# Designing a minibinder for an NADH:flavin oxidoreductase domain protein

The target is a bacterial NADH:flavin oxidoreductase/NADH oxidase N-terminal domain-containing protein.

Target sequence: MNQYKNLFEPIEINGLTLENRLVMIPMGTNFGEQNGEMSFLHMDYYERRAQGGYELMIVENACVKYPEGSNGTTQLRIDADNYIPRLYKLCETIHQYGAKIAIQLNHAGASALESRIGMQPVSASNLPNKECGAIPRKLSVEEIYSIADDYATSAKRAQTIGFDAIEIHAGHSYLILRFLLPLTNDRTDEFGGNIENRARFAKIIVEKVRKVVGPRFPVIIRISADEFLDGGNTLEDSIE

Starting binder: DNFDFILRVDPVVESEEEREIVRALAKILRELSPNVLVARTDGFLIEDADDDDDDDVVVDVVVDDDD

Co-folded model of the target and the binder:
């Protein structure tokens, strides 16, 4: 049954009520500072959207493990407690306008650039990165669990800061998606092969996050498979 | 309804592999909570349009109603 006529009715997500379902999805900006702090320009960007009537805004992807998981030179970070005060002020500001705010948590995996992170990027496998040709280092099982803990620690930090929800980025060829896709995951252990195994990293992450944020805190998982190859970034190119 | 988990799916060209992944993730979430929403994001822009919400922003929420 199609319920699309309800898009403009309120919806509740564990005490989070969206009055008009106008949602600002995460969009990468270059407004962050080089140390991973949100700049005041960046805070003003979200404040203006709250003034404009958006009910929920999802802050662009923030790094959960630095430098290994970083995807840019001015990417936001949430991997340490020193990022709490400024993000707390952002959340306080947004809440004063009656809006809700979430943050997207990310680990770039093989999409990181070695020149920017100072180390070989990591992934589910040592299969070459299709986009740049770099060969990532295959994560050990111990490292997989450690990164899941980093997601959980960052999720708890976001909750403490005052975010109304967190979003786990499982798309755009970042780390979680590379575990999910057979093309980028040739592991023969419990994290590779069939879909249950390939999804096990995501499962461990959501289990650890749920445990630390409690049963009712909204957790969003964003999934996208590989989008179109170079020159095929539109639906028209893909249909041909 | 109150949702503990939201599975947000990009409106990209759908493949059987993508559908398999989405089903697997939904199953994982539903093993942890019955309150799971699967939402499709249909490529939208978010603008500062207070009373003119037809032109700039469309949020599609697809409710998984397997029932």
């Amino acid at each position: 049954m199609n319920q699309y006529k309800n898009l403009f009715e309120p919806i509740e997500i564990n005490g989070l009520t969206l009055e008009n379902r106008l949602v600002m999805i995460p969009m990468g900006t270059n407004f962050g500072e080089q140390n991973g702090e949100m700049s005041f320009l960046h805070m003003d960007y979200y404040e203006r959207r709250a003034q404009g009537g958006y009910e929920l805004m999802i802050v662009e992807n923030a790094c959960v493990k630095y430098p290994e998981g970083s995807n840019g030179t001015t990417q936001l970070r949430i991997d340490a407690d020193n990022y709490i005060p400024r993000l707390y002020k952002l959340c306080e500001t947004i809440h004063q306008y009656g809006a809700k705010i979430a943050i997207q948590l990310n680990h770039a995996g093989a999409s990181a650039l070695e020149s920017r992170i100072g180390m070989q990027p990591v992934s589910a496998s040592n299969l070459p990165n299709k986009e740049c040709g770099a060969i990532p280092r295959k994560l050990s099982v111990e490292e997989i669990y450690s990164i899941a803990d980093d997601y959980a620690t960052s999720a708890k930090r976001a909750q403490t800061i005052g975010f109304d929800a967190i979003e786990i980025h499982a798309g755009h060829s970042y780390l979680i998606l590379r575990f999910l896709l057979p093309l980028t995951n040739d592991r023969t252990d419990e994290f590779g092969g069939n879909i249950e195994n390939r999804a096990r990293f995501a499962k461990i992450i959501v289990e650890k996050v749920r445990k630390v944020v409690g049963p009712r805190f909204p957790v969003i998982i964003r999934i996208s498979a590989d989008e179109f190859l170079d020159g095929g970034n539109t639906l028209e190119d893909s249909i041909e | 309804d109150n949702f503990d988990f939201i599975l947000r799916v990009d409106p990209v060209v759908e493949s059987e592999e993508e559908r398999e992944i989405v089903r697997a993730l939904a199953k994982i979430l539903r093993e942890l909570s019955p309150n799971v929403l699967v939402a499709r994001t249909d490529g939208f822009l978010i603008e500062d349009a207070d009373d003119d919400d037809d032109d700039d922003v469309v949020v599609d929420v697809v409710v998984d109603d397997d029932d």

Every structure and binding outcome described here is computed rather than measured.

## The strand and the helix

Step 1. Do the binder substitutions N2G, D10E and E18D raise predicted binding?

Prediction: They don't; binding is flat, and the starting design remains the parent sequence. On the strand, the longer E10 keeps the salt bridge to target R222 and the backbone hydrogen bond to I223. Loop residue G2 and helix residue D18 only graze target residues their predecessors packed against, so that packing seems dispensable.

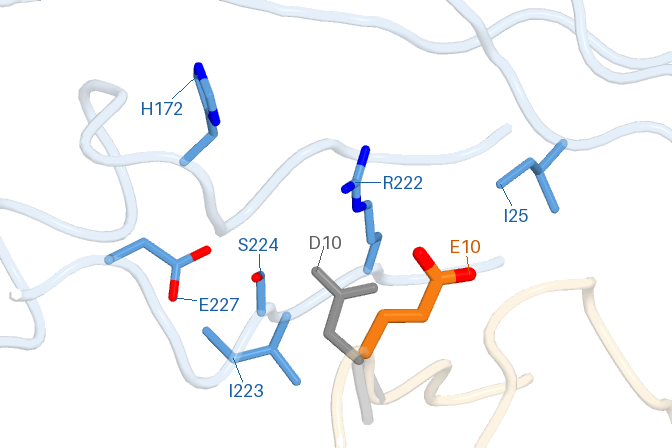
D10E near target R222, I223 and S224, with the old side chain gray, the new one orange and target residues blue. Dashes in these pictures mark polar contacts in a single prediction; only those that persist from model to model count as bonds in the text.

Step 2. Do E17T and P34E compromise binding relative to the parent sequence?

Prediction: No, they match it, and are not kept. Helix residue E17 rests against target P182, which the shorter threonine merely brushes. Loop position 34 has no lasting target contact either way.

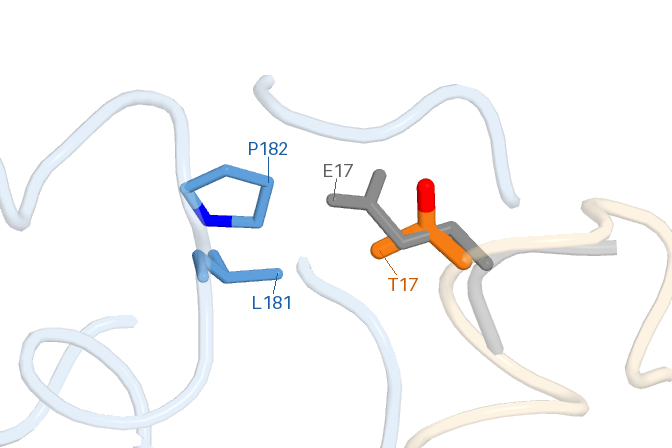
E17T beside target L181 and P182.

Step 3. True or false: D10E and L32N make a weaker binder.

Prediction: True, so both are dropped. E10 preserves the contacts of D10, but the polar N32 gives up most of the helix's packing against target V206 and E207. Since D10E was tolerated in step 1, losing the leucine is the likelier cause.

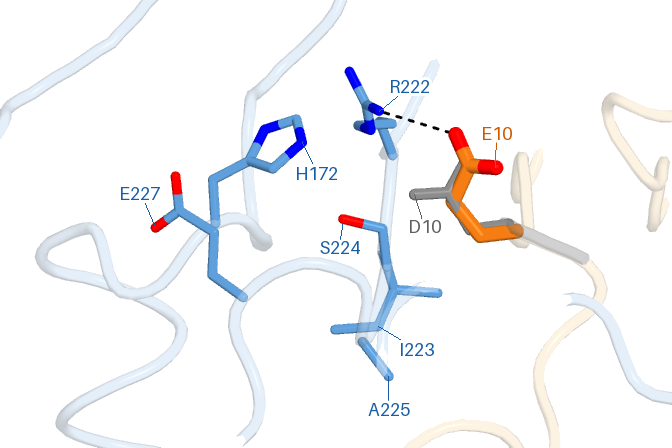
D10E near target R222, I223 and S224.

## The N-terminus, strand and outlying loops

Step 4. Do D1S, N2G and P34E raise binding?

Prediction: They do, and all three enter the parent sequence. S1 stays only lightly in touch with target E12, G2 loosens the packing of N2 against target E12 and N14, and E34 finds no steady partner. The binder shifts position, but these contacts don't explain the gain. Removing an acid near target E12 might help, though no substitution is isolated.

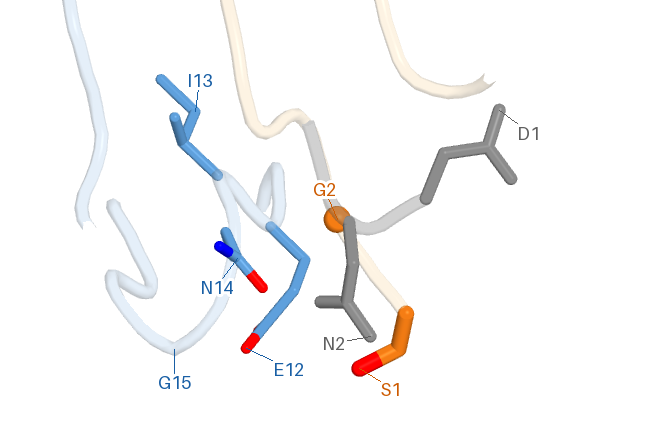
D1S and N2G beside target E12, I13 and N14.

Step 5. Do F5D, D10S and V12Y compromise binding?

Prediction: Yes, severely, and they are discarded. Strand residue F5 lies against target V206, R210 and V219; aspartate gains a salt bridge to R210 but loses V206. S10 forfeits the salt bridge to target R222, while loop residue Y12 just skims target A225. Losing the aromatic ring, the acid at 10, or both could account for the drop.

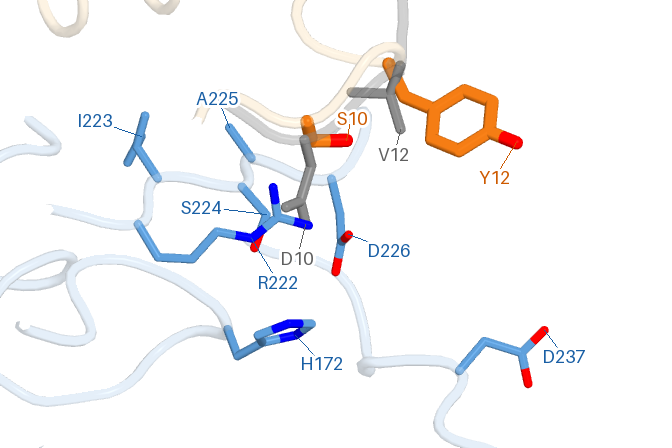
D10S and V12Y near target R222, S224 and A225.

Step 6. True or false: D42W and V61M make a weaker binder.

Prediction: False; binding barely shifts, and the parent sequence stands. Neither loop position had a steady contact. W42 now leans on target I239 and M61 brushes target R21 and V23, but this extra hydrophobic contact brings no evident benefit.

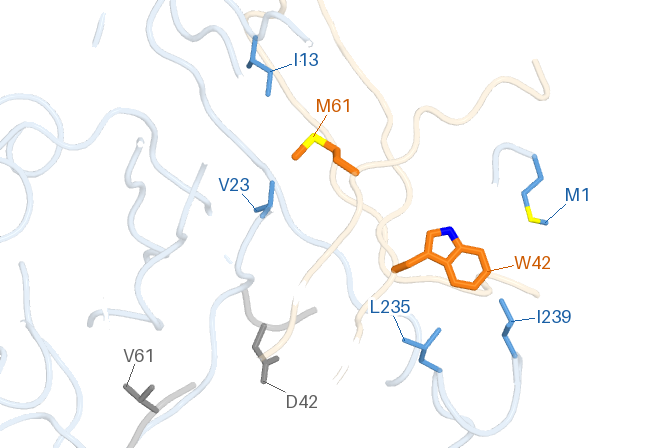
D42W and V61M near target I239 and V23, with the old binder laid onto the new pose.

Step 7. Do D4E and F5H raise binding?

Prediction: They don't; they lower it sharply and are rejected. Just before the strand, E4 keeps its backbone bonds and gains a salt bridge to target R216, but loses a hydrogen bond to target N14. H5 hydrogen-bonds to target R210 and, like D5, loses V206. Both polar replacements of F5 accompany large losses, suggesting that this site needs hydrophobic bulk.

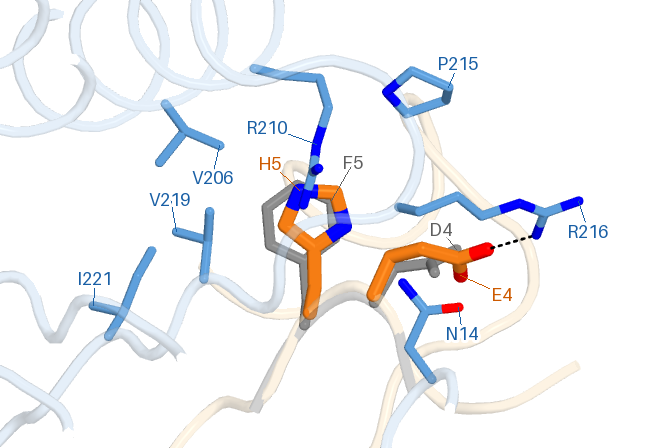
D4E and F5H near target V206, R210, R216 and V219.

Step 8. Do D52Y and D65E compromise binding?

Prediction: No, they match the parent sequence, which stays. Both lie in the acidic tail, where neither aspartate holds the target. Y52 finds no partner either, and E65 only grazes target I25 and M27.

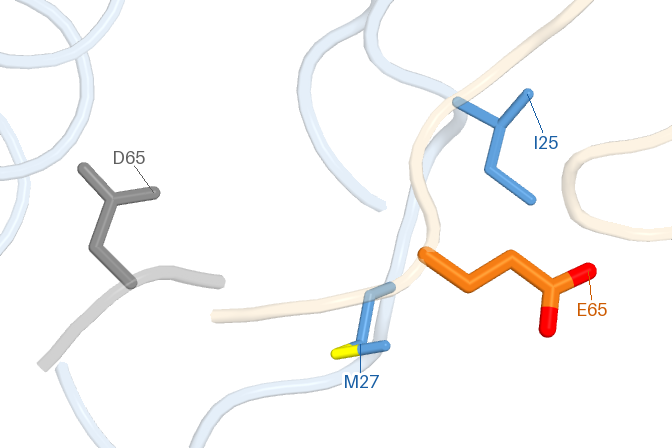
D65E near target I25 and M27, with the old binder laid onto the new pose.

## The helix face and nearby loops

Step 9. True or false: L7M, E17D and L29E make a weaker binder.

Prediction: True, far weaker, and they are abandoned. The binder can no longer be placed reliably, so its new contacts are unknown. In the parent sequence, strand residue L7 packs against target I221, helix residue L29 against V206 and I221, and E17 against L181, P182 and F228. A charge at hydrophobic position 29 is a plausible cause, though the other changes may contribute.

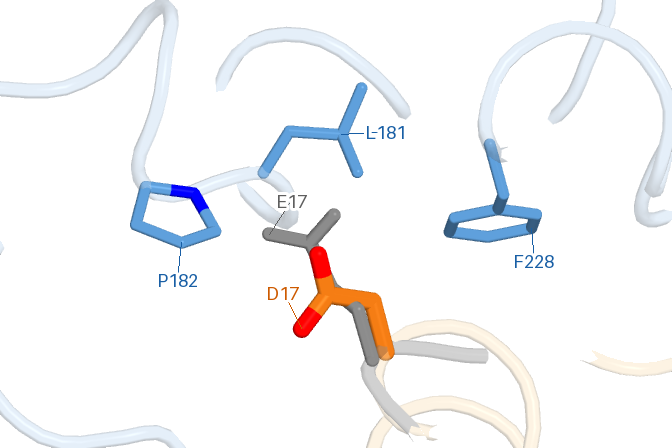
E17D with target L181, P182 and F228.

Step 10. Do E14A, L32P and V57E raise binding?

Prediction: They don't; they lower it and are dropped. Loop positions 14 and 57 lack steady contacts before and after. P32 loses the leucine's packing against target E207, and proline, having no backbone amide hydrogen, may also disturb the helix.

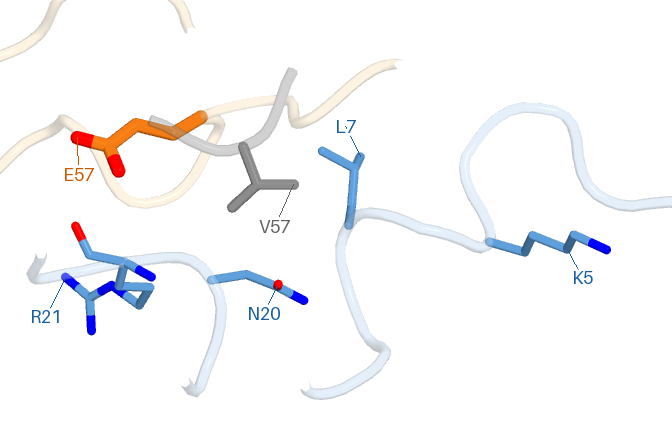
V57E near target K5, L7, N20 and R21.

Step 11. Do V12P and V57E compromise binding?

Prediction: No, binding holds level, and the parent sequence is unchanged. Position 12, previously free, now skims target A225, while E57 has no steady partner. Tolerance of V57E here points further toward L32P in step 10.

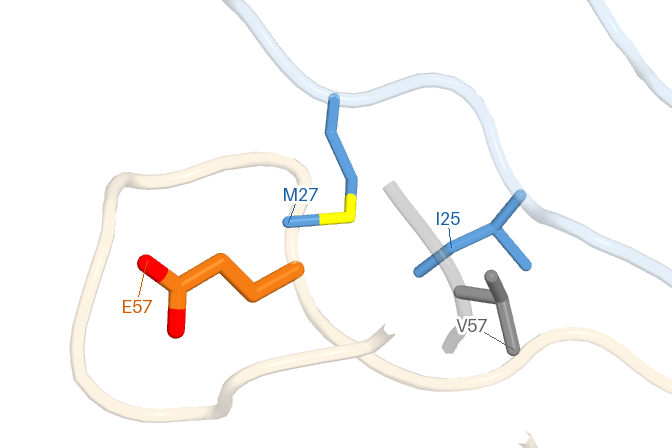
V57E near target I25 and M27, with the old binder laid onto the new pose.

Step 12. True or false: S15Q, I28E and D53H make a weaker binder.

Prediction: True, much weaker, so none is kept. Loop residues Q15 and H53 turn glancing contacts into packing, on target F228 and Y45 respectively. Helix residue I28 lay against target A199 and K203; glutamate forms a salt bridge to K203 but loses A199 and approaches the negative E196. That lost packing and repulsion may be responsible, and binder D4 also loses its backbone bond to target V219.

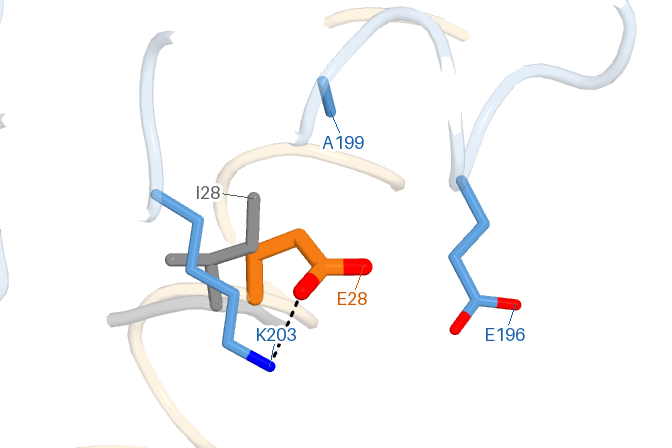
I28E among target E196, A199 and K203.

## The ends of the strand and helix

Step 13. Do P11I and D53T raise binding?

Prediction: They do, and both join the parent sequence. Just past the strand, P11 had no steady contact, whereas isoleucine packs against target I223 and S224. T53 loses a faint contact with the target's N-terminus. The added hydrophobic packing is the more natural explanation, although neither substitution is tested alone.

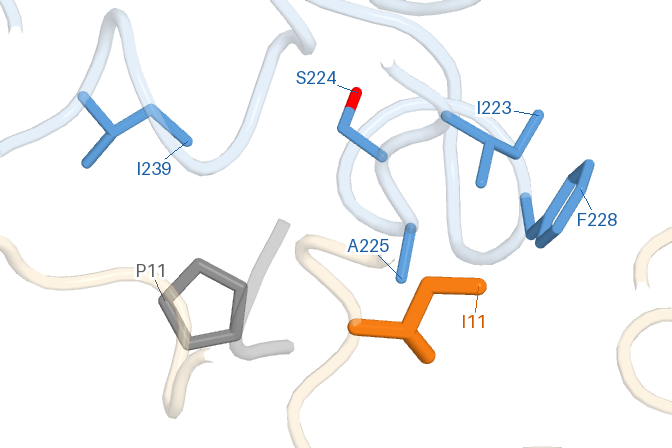
P11I beside target I223, S224 and A225.

Step 14. Do E18D and L32N compromise binding?

Prediction: Yes, heavily, and they are discarded. D18 loses a slight contact with target A225, and N32 only brushes target V206 and E207, where leucine packed against E207. E18D was tolerated in step 1, so suspicion again falls on position 32.

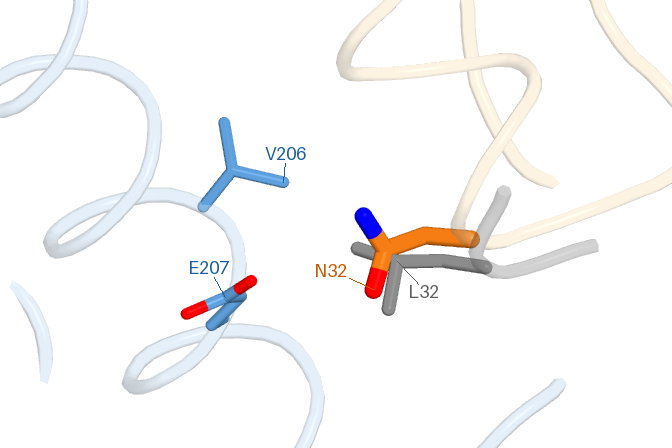
L32N beside target V206 and E207.

Step 15. True or false: D4G, R8Y and F44G make a weaker binder.

Prediction: True, and they are rejected. G4 keeps its backbone bonds but loses the salt bridge to target R216. On the strand, Y8 gives up the salt bridge to target E167 while removing a positive charge beside target R222. Position 44 has no steady target contact, though the glycines could make the binder more flexible.

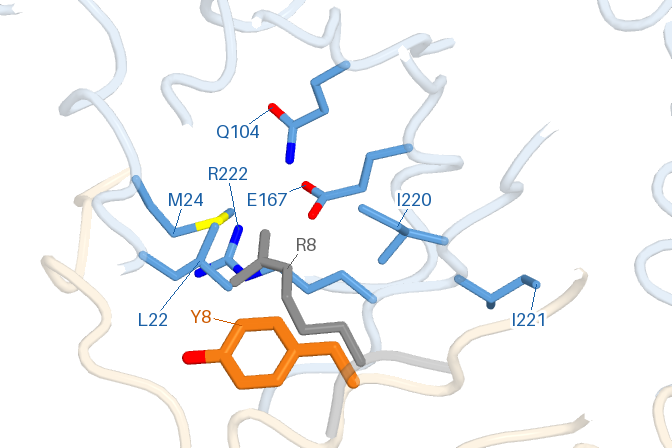
R8Y near target E167, I220 and R222.

Step 16. Do E17T, L32N and T53S raise binding?

Prediction: They don't; they lower it and are not kept. T17 still rests on target P182, and position 53 remains free. N32 again loosens the contact with target E207, and a new salt bridge from binder E31 to target K203 evidently fails to compensate.

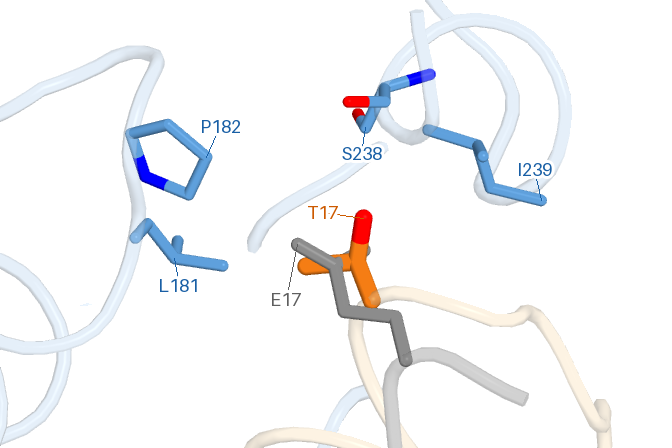
E17T near target L181 and P182.

Step 17. Do R8Y and D42Q compromise binding?

Prediction: No, they match the parent sequence, which is retained. Q42, like D42, has no steady contact. Y8 keeps its backbone bonds and its packing against target R222, and relief of charge repulsion may offset the lost salt bridge to E167. This makes D4G or F44G the likelier cause in step 15.

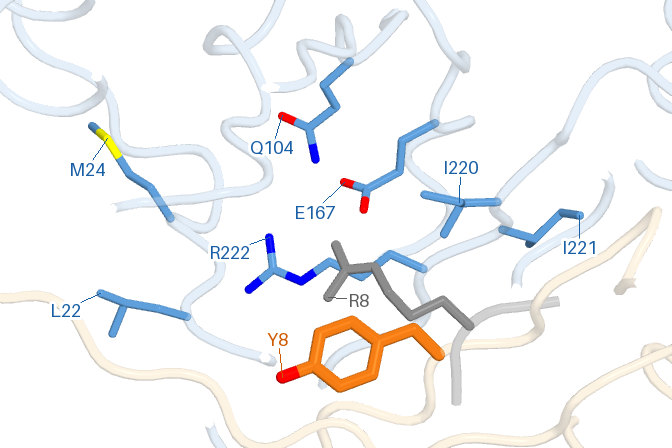
R8Y near target E167, I221 and R222.

## What the target wants from a binder

The best design comes from step 13 and carries D1S, N2G, P11I, P34E and D53T. It is predicted to bind better than the start, with a confidently modelled interface.

Final binder: SGFDFILRVDIVVESEEEREIVRALAKILRELSENVLVARTDGFLIEDADDDTDDDVVVDVVVDDDD

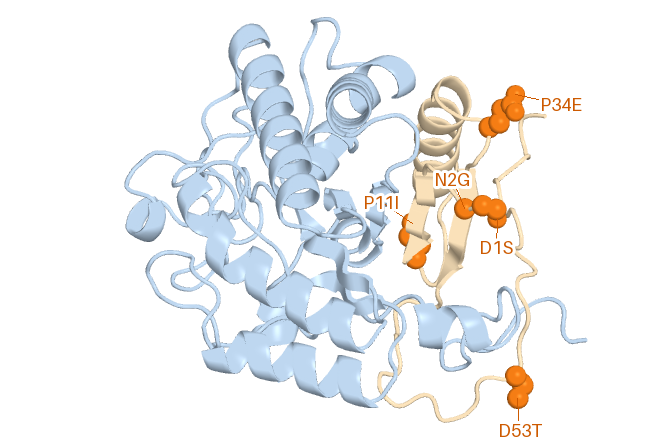
The final complex, with the target pale blue, the binder pale orange and side chains that differ from the start as orange spheres.

The predictions favor a binder strand that pairs, through the backbones of D4, I6, R8 and D10, with target V219, I221 and I223. Hydrophobic F5, I6, L7 and V9 cover this stretch, and I11 extends the packing. Acids at binder positions 4 and 10 complement target R216 and R222. Position 10 accepts aspartate or glutamate, and position 8 arginine or tyrosine.

On the helix, the favored face is nonpolar: binder I21, A24, L25, I28, L29 and L32 meet a surface including target L180, I195, A199 and V206, while binder E20 pairs with target R198.

Avoid polar or charged replacements at binder positions 5, 28, 29 and 32, and proline at 32. Every such variant is predicted to bind worse, even when it gains a salt bridge, though each also carries other substitutions. Added contacts from the outlying loops show no clear predicted benefit.